# Side-chain recognition between a nanobody and a response regulatory domain

The starting design was a 115-residue nanobody that sat across helix, strand and loop residues of its target, a response regulatory domain-containing protein.

Target sequence: MKVLIVQHDQTLARLWGRHLKSRGAEVRVASGQEAATRVMLEEQIDVIVLDLMLAEGSALAVADFASYRQPHCRVVFVTDTAVFSDGSIFRHCGNACAYLPSATAPADLVAMVEHYGAHCAP

Starting nanobody: QVQLVESGGGLVQAGGSLRLSCAASGFTLRFAEVYWYRQAPGKEREWVAAILVLVGATEYADSVKGRFTISRDNAKNTVYLQMNSLKPEDTAVYYCYVQDFGEYWGQGTQVTVSA

The two are predicted to dock like this:
């Protein structure tokens, strides 16, 4: 399973990356839209862990790019704010599958990533 | 087989309480976003409350905030909606909705609040 972490906070990116690697994932890290887009042009990504606050660019633009370039890729958004919607954002961003608070325990984040990285319907 | 079953509806007097249950079978709610919606006769279906089951984060529609509480029991693979201080305006069919790898709706449970 290959995971792209798009996160401006390098301490969080390293923490998440270590926990994912310990579970056998291959991990790529980008801090913004341009770097994330370059990774997706070169490699197939199974899950993107995508912070809504990027070093540069737009997190929604990253998700849109993934939906066009790698439609099997799943997106787990991370944010400090309430992220519930009436489902409309999932319909507009076809690859978006979950939102998590930034303070989510690394074990829970890994469990969410493994769930969506399995590519299994329930 | 994937299934959502709502229960706990009924007739209650204004000011009373009910607890609705949404039980899932054939899949786990642990990673899902679970929503309660309601639909009164002649009206559009409206969102009531939501929970991100993995971490327990919740949100509520303004019309029910402070009166309704959504919660989970992962061991029973069930989400609850505790409805307090019920009003006649809360009368509706209440639906459980789950977003995970797809969209799943329950069959609904009727809640009727009499004056």
């Amino acid at each position: 399973m290959k995971v792209l972490i798009v996160q401006h906070d390098q301490t969080l990116a390293r923490l998440w990356g270590r926990h994912l690697k310990s579970r056998g994932a291959e991990v790529r890290v980008a801090s913004g839209q341009e770097a994330a887009t370059r990774v997706m042009l070169e490699e197939q990504i199974d899950v993107i862990v995508l912070d809504l606050m990027l070093a540069e660019g737009s997190a929604l633009a990253v998700a849109d790019f993934a939906s066009y370039r790698q439609p099997h890729c799943r997106v787990v958004f991370v944010t400090d704010t309430a992220v519930f919607s009436d489902g409309s954002i999932f319909r507009h961003c076809g690859n978006a599958c979950a939102y998590l608070p930034s303070a989510t325990a690394p074990a829970d984040l890994v469990a969410m990533v493994e769930h969506y990285g399995a590519h299994c319907a329930p | 087989q994937v299934q959502l079953v709502e229960s706990g509806g009924g007739l209650v007097q204004a000011g009373g309480s009910l607890r609705l249950s949404c039980a899932a079978s054939g899949f786990t709610l642990r990673f899902a976003e679970v929503y309660w919606y309601r639909q009164a006769p002649g009206k559009e279906r409206e969102w009531v409350a939501a929970i991100l089951v993995l971490v327990g984060a919740t949100e509520y529609a303004d019309s029910v905030k402070g009166r309704f509480t959504i919660s989970r029991d992962n061991a029973k693979n069930t989400v609850y909606l505790q409805m307090n201080s019920l009003k006649p305006e809360d009368t509706a069919v209440y639906y459980c909705y789950v977003q995970d790898f797809g969209e799943y709706w329950g069959q609904g449970t009727q809640v009727t609040v009499s004056a």

Residues are numbered sequentially along each chain, not by an antibody scheme, and belong to the binder unless marked as the target's.

Phe31 of CDR1 and Leu54 of CDR2 lay against the target helix bearing Met112. From CDR3, Asp100 hydrogen-bonded to target His115 and Tyr116, with Phe101 packed alongside. Glu33 and Gln99 met target Phe90, several CDR2 residues gathered at target Phe84, and framework Tyr37 bonded to the backbone of target Asp86.

All structures and outcomes here were computed, not measured in an assay. Each variant was made from the best design so far, called the working design.

## 1. Leu54Pro + Phe101Gln

Against the starting design, Leu54Pro + Phe101Gln was predicted to leave the nanobody a far poorer binder. Leu54 had rested on target Asp108 and Met112, and Phe101 on target Arg74, His115, Tyr116 and Ala121. No reliable pose emerged. Proline restricts the backbone and glutamine replaces a ring with a polar amide, so either could have been responsible.

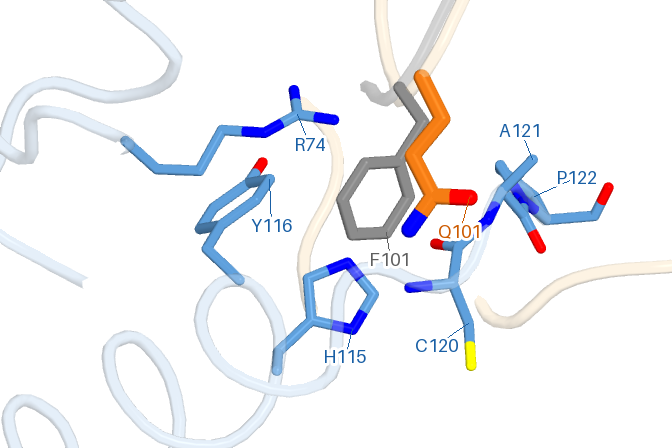
Phe101Gln laid onto the earlier pose, with the old side chain gray, the new one orange, and target residues including Arg74, His115 and Tyr116 blue. These views use one predicted model apiece and draw its polar contacts as dashes; the discussion ignores those that don't recur across predictions.

## 2. Glu33Gln

The nanobody bearing Glu33Gln was predicted to stick to the target better than the starting design. In CDR1, Gln33 kept the contact with target Phe90 and added one with target Ala98, while Leu52 lost target Leu100. A neutral amide probably suited this largely nonpolar patch better than a carboxylate, which is costly to remove from water. This variant became the working design.

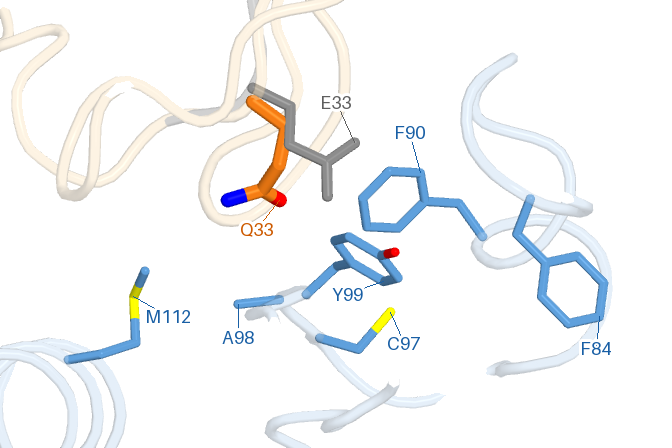
Glu33Gln beside target Phe90, Ala98 and Tyr99.

## 3. Gln33Phe + Ala50Asn

For Gln33Phe + Ala50Asn, the computed verdict was a severely impaired binder. Gln33 had fitted against target Phe90 and Ala98, while Ala50 in CDR2 only grazed target Ser85. The variant could not be placed with confidence. A rigid ring may have been too bulky at position 33, although its effect was not separated from that of Asn50.

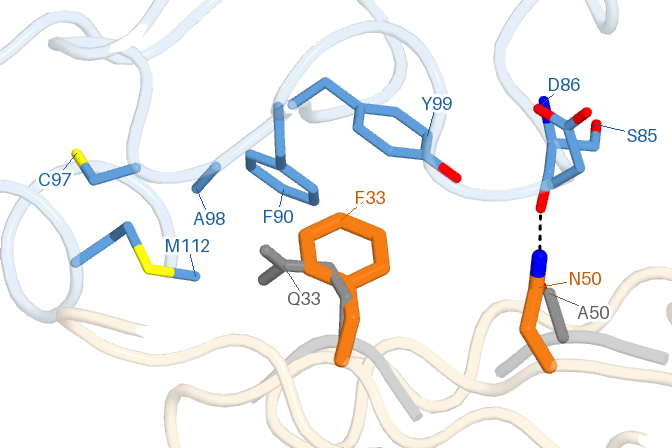
Gln33Phe + Ala50Asn with target Ser85, Phe90 and Ala98.

## 4. Leu54Ile + Tyr104Phe

Relative to the working design, Leu54Ile + Tyr104Phe was predicted to give a poorer binder. Ile54 met target Asp108 and Met112 as leucine had, and Leu52 regained target Leu100. Position 104 in CDR3 had no lasting contact with either ring in place. The contacts did not explain the decline.

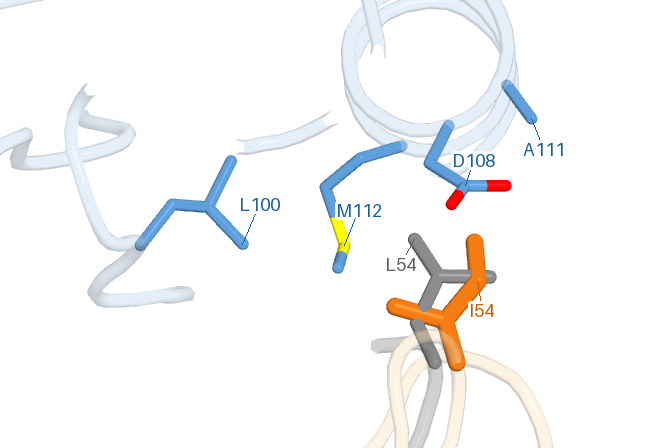
Leu54Ile near target Asp108 and Met112.

## 5. Leu52Glu + Val55Tyr

With Leu52Glu + Val55Tyr, the nanobody was expected to hold the target far less well than the working design. In CDR2, Leu52 had lain against target Tyr99 and Pro101, and Val55 against target Pro101 and Asp108. No dependable arrangement was found for the variant. Placing a charge on this nonpolar surface, crowding it with a large ring, or both could account for the loss.

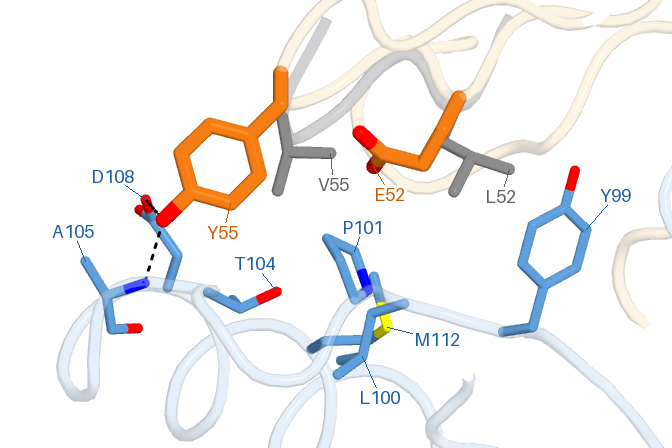
Leu52Glu + Val55Tyr with target Tyr99, Pro101 and Asp108.

## 6. Tyr35Asp + Leu54Phe

The predicted verdict on Tyr35Asp + Leu54Phe was greatly impaired binding. Tyr35 in CDR1 had spread over target Ser85, Asp86, Gly87 and Phe90. Aspartate would give up that coverage and bring a like charge near target Asp86, while Phe54 might crowd target Asp108 and Met112. Both explanations remained conjecture, since the new pose was uncertain.

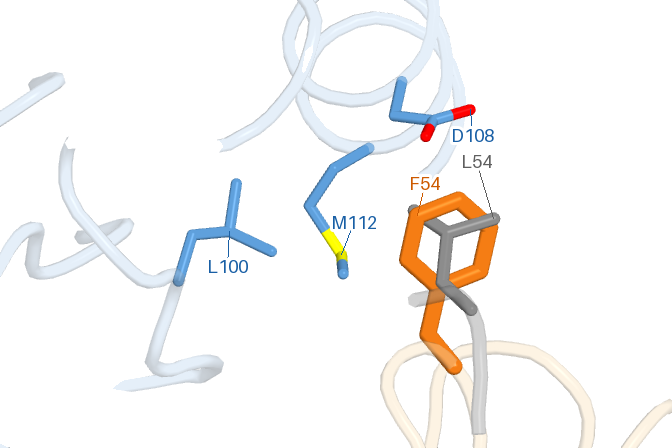
Leu54Phe beside target Leu100, Asp108 and Met112.

## 7. Ala50Asn + Gln99Leu

Ala50Asn + Gln99Leu was predicted to leave the nanobody a weaker binder than the working design. Asn50 still only brushed target Ser85, and Leu99 in CDR3 kept the contact with target Phe90. Elsewhere, Leu52 reached target Leu100 and Glu59 gained a hydrogen bond to target Ser85. These additions gave no account of the decline, and neither substitution could be singled out.

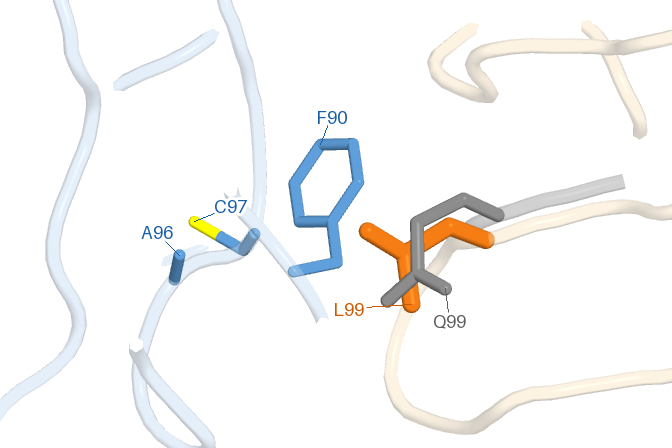
Gln99Leu near target Phe90, Ala96 and Cys97.

## 8. Gln99Arg

The nanobody bearing Gln99Arg was modelled as sticking about as well as the working design. Arginine lay against target Phe90 as glutamine had, although Tyr35 lost its contact with that ring. Both side chains offer methylene groups ending in a polar tip, which may explain the even exchange. The working design kept Gln99.

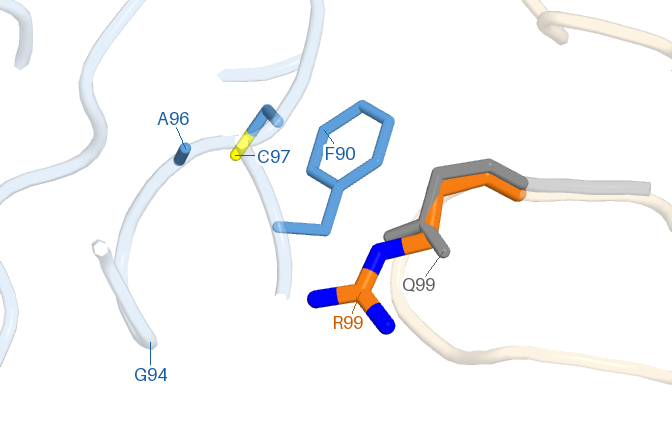
Gln99Arg near target Phe90, Gly94 and Ala96.

## 9. Ala57Ser

For Ala57Ser, the computed verdict was a roughly equivalent binder. This CDR2 position skimmed target Pro101 before and after, so a small hydroxyl was probably easy to accommodate. New contacts of Gln33 with target Tyr99 and of Leu52 with target Leu100 brought no evident benefit, and the substitution was not carried forward.

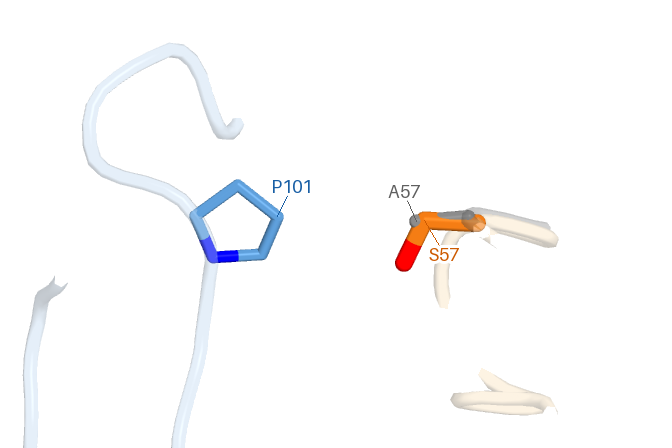
Ala57Ser beside target Pro101.

## 10. Phe101Tyr

Against the working design, Phe101Tyr was predicted to make a poorer binder. The ring stayed on target His115, Tyr116 and His119, and the residue gained a hydrogen bond to the backbone of target His115, but contact with target Arg74 disappeared. Leu52 picked up target Leu100. The new bond perhaps failed to repay the lost packing and the cost of taking a hydroxyl out of water.

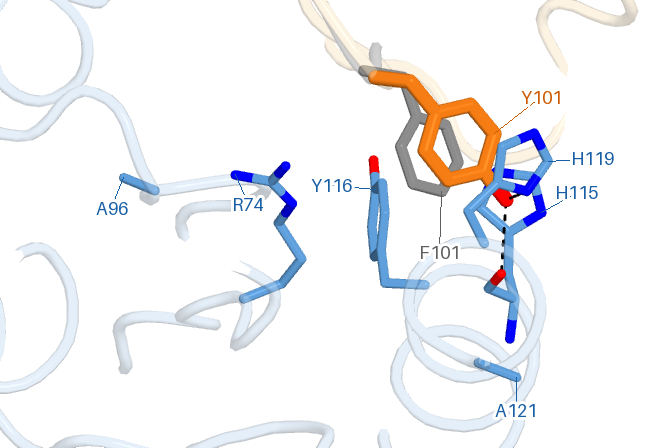
Phe101Tyr among target Arg74, His115, Tyr116 and His119.

## 11. Val55Phe + Asp100Leu

Carrying Val55Phe + Asp100Leu, the nanobody was expected to stick far worse than the working design. Its placement on the target was unresolved. A leucine side chain cannot reproduce the hydrogen bond from Asp100 to target His115, and phenylalanine may have overfilled the space that Val55 occupied by target Pro101 and Asp108.

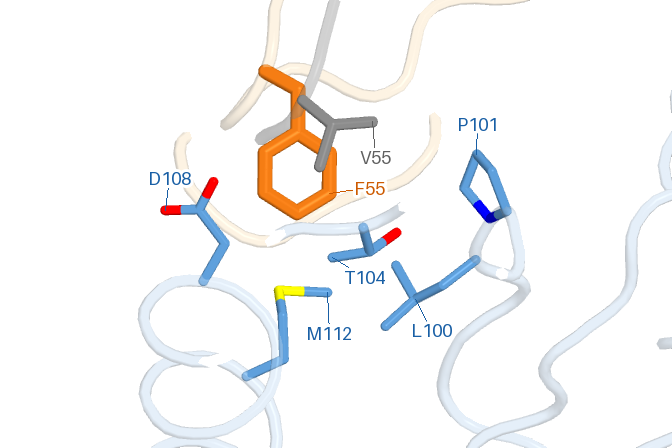
Val55Phe near target Pro101, Thr104 and Asp108.

## 12. Leu52Ser + Glu59Leu

The prediction for Leu52Ser + Glu59Leu was a badly impaired binder. Leu52 had covered target Tyr99 and Pro101, and Glu59, also in CDR2, had touched target Ser85. No trustworthy pose remained for comparison. Serine probably supplied too little nonpolar surface, while leucine may have been a poor partner for the polar target loop.

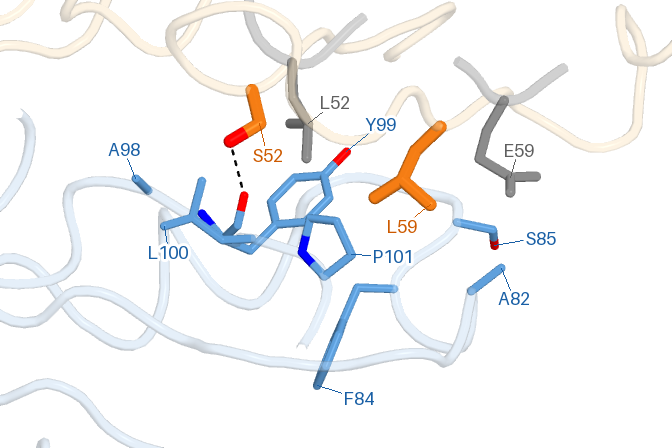
Leu52Ser + Glu59Leu with target Ser85, Tyr99 and Pro101.

## 13. Val55Phe + Phe101Asn

Val55Phe + Phe101Asn was predicted to leave a much poorer binder than the working design. The variant found no convincing seat. The short, polar Asn101 was unlikely to span target Arg74, His115, Tyr116 and His119 as the ring had. Crowding at target Pro101 was also plausible, though an aromatic residue at position 55 had appeared only alongside other substitutions.

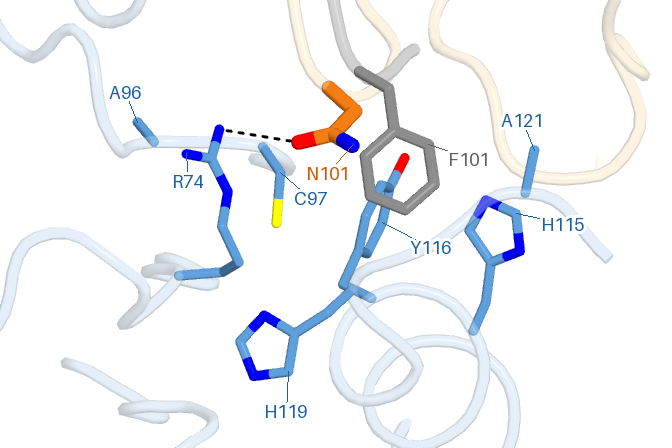
Phe101Asn among target Arg74, His115 and Tyr116.

## 14. Gln99Arg + Phe101Leu

The nanobody bearing Gln99Arg + Phe101Leu was predicted to grip the target better than the working design. Arg99 stayed on target Phe90. Leu101 gave up target His115 and His119 but retained target Arg74 and Tyr116, and its backbone hydrogen-bonded to the latter. Framework Trp47 gained a bond to the backbone of target Ser85.

Because Gln99Arg alone had made little difference, the gain probably came from Leu101, by itself or in concert with arginine. A smaller hydrophobic side chain may have let the CDR3 backbone settle against the helix. Both substitutions entered the working design.

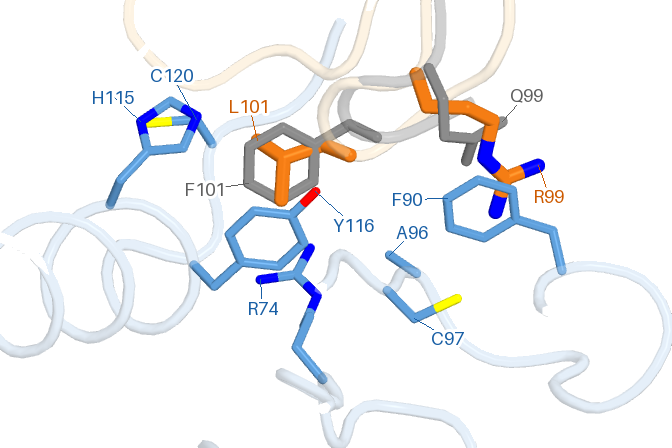
Gln99Arg + Phe101Leu with target Arg74, Phe90 and Tyr116.

## 15. Gly56Ala

For Gly56Ala, the computed verdict against the new working design was a greatly impaired binder. Neither residue held a steady contact with the target, yet nearby Leu52 exchanged target Tyr99 and Pro101 for target Leu100, and Trp47 lost its bond to target Ser85. Hydrogen bonds appeared between the Phe31 backbone and target Tyr116, and between Arg99 and the backbone of target Ala96, but evidently did not compensate. Glycine may have permitted a CDR2 turn that alanine strained.

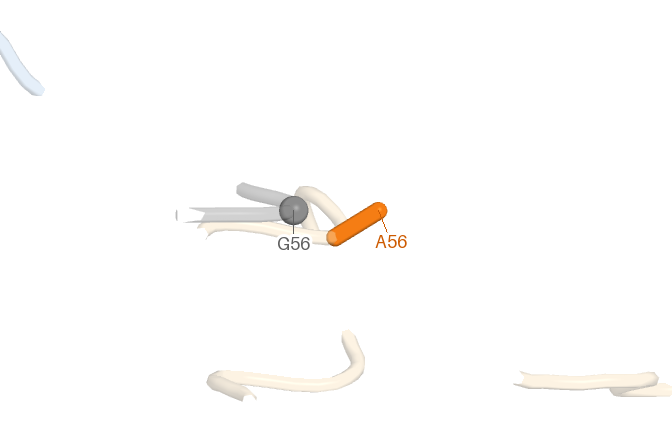
Gly56Ala, with no target residue close enough to be drawn.

## 16. Tyr35Ser + Ala57Leu

Compared with the working design, Tyr35Ser + Ala57Leu was predicted to yield a poorer binder. Ser35 lost the tyrosine's contacts with target Asp86, Gly87 and Phe90, while Leu57, like alanine, scarcely reached target Pro101. The pose shifted: Gln33 left target Ala98, and Leu101 met target His119 but lost its backbone bond to target Tyr116. Removal of the supporting ring seemed the likelier cause, although it was not tested alone.

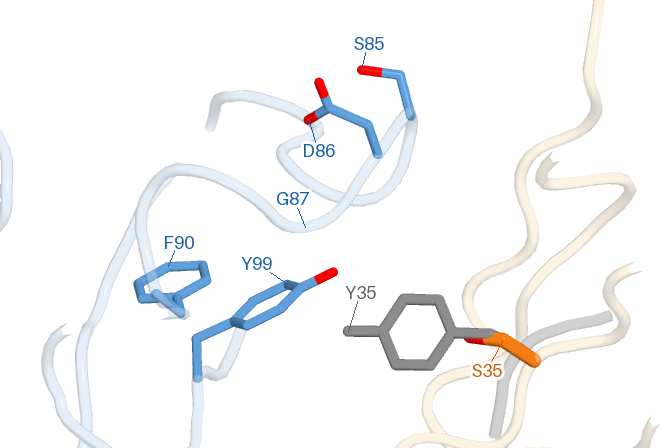
Tyr35Ser near target Asp86, Gly87 and Phe90.

## 17. Tyr35His + Leu101Ile

With Tyr35His + Leu101Ile, the nanobody was expected to stick less well than the working design. His35 made only glancing contact with target Phe84, Gly87 and Phe90. Ile101 lay on target Tyr116 and His119, without the backbone bond or the contact with target Arg74.

Elsewhere, Gln33 traded target Ala98 for target Phe90, Leu52 gained target Phe84, and target Ser85 lost both its bond to Trp47 and its contact with Glu59. The smaller ring at position 35 and branching nearer the backbone at position 101 could each have loosened the fit.

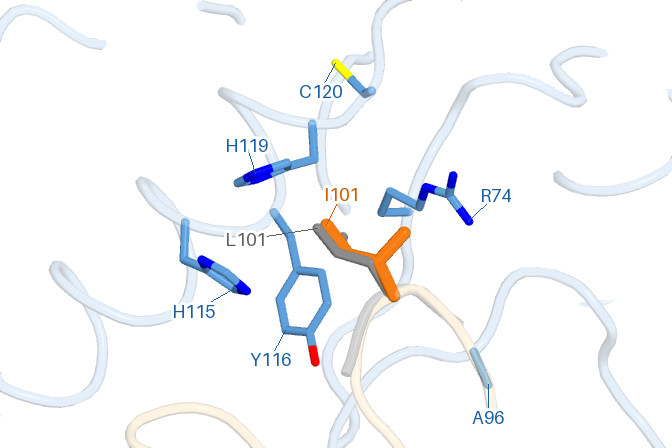
Leu101Ile among target Arg74, Tyr116 and His119.

## The resulting design

The best design was variant 14, which carried Glu33Gln + Gln99Arg + Phe101Leu. It was predicted to bind far better than the start, and its interface was modelled with moderate confidence.

Final sequence: QVQLVESGGGLVQAGGSLRLSCAASGFTLRFAQVYWYRQAPGKEREWVAAILVLVGATEYADSVKGRFTISRDNAKNTVYLQMNSLKPEDTAVYYCYVRDLGEYWGQGTQVTVSA

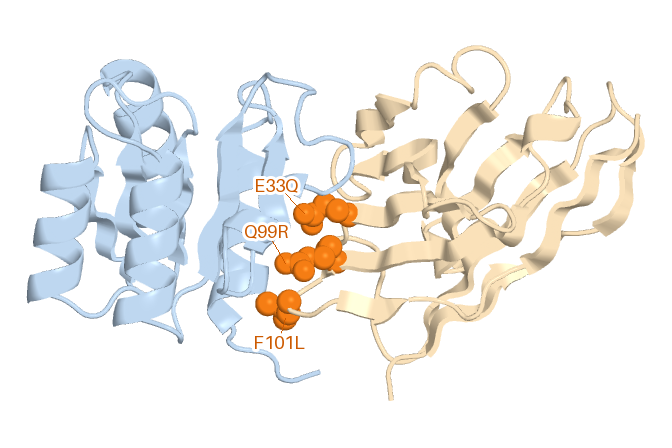
The whole final complex, with the target pale blue, the binder pale orange, and the Glu33Gln, Gln99Arg and Phe101Leu side chains as orange spheres.

## What the target asked of a binder

Along the target helix from Asp108 to Tyr116, the predictions favored a design with hydrophobic Phe31, Leu54 and Leu101, and with Asp100 bonded to target His115. At position 101, leucine paired with Arg99 fared best, whereas tyrosine alone and pairs containing isoleucine or an amide fared worse.

On the target strand, they favored neutral Gln33, which in the final design touched target Ala98 and bonded to the backbone of target Tyr99. Aliphatic Leu52 and Val55 covered target Pro101. The target loop around Asp86 was held by aromatic Tyr35, Tyr37 and Trp47, with Glu59 alongside, and target Phe90 accepted either glutamine or arginine at position 99.

The clearest things to avoid, according to the predictions, were a negative charge at position 33 and even the small change of Gly56 to alanine. Paired substitutions also argued, less directly, against polar residues at 52, aromatic rings at 33 or 55, smaller side chains at 35, and replacement of Leu54 or Asp100. Added contacts or hydrogen bonds did not by themselves ensure better predicted binding.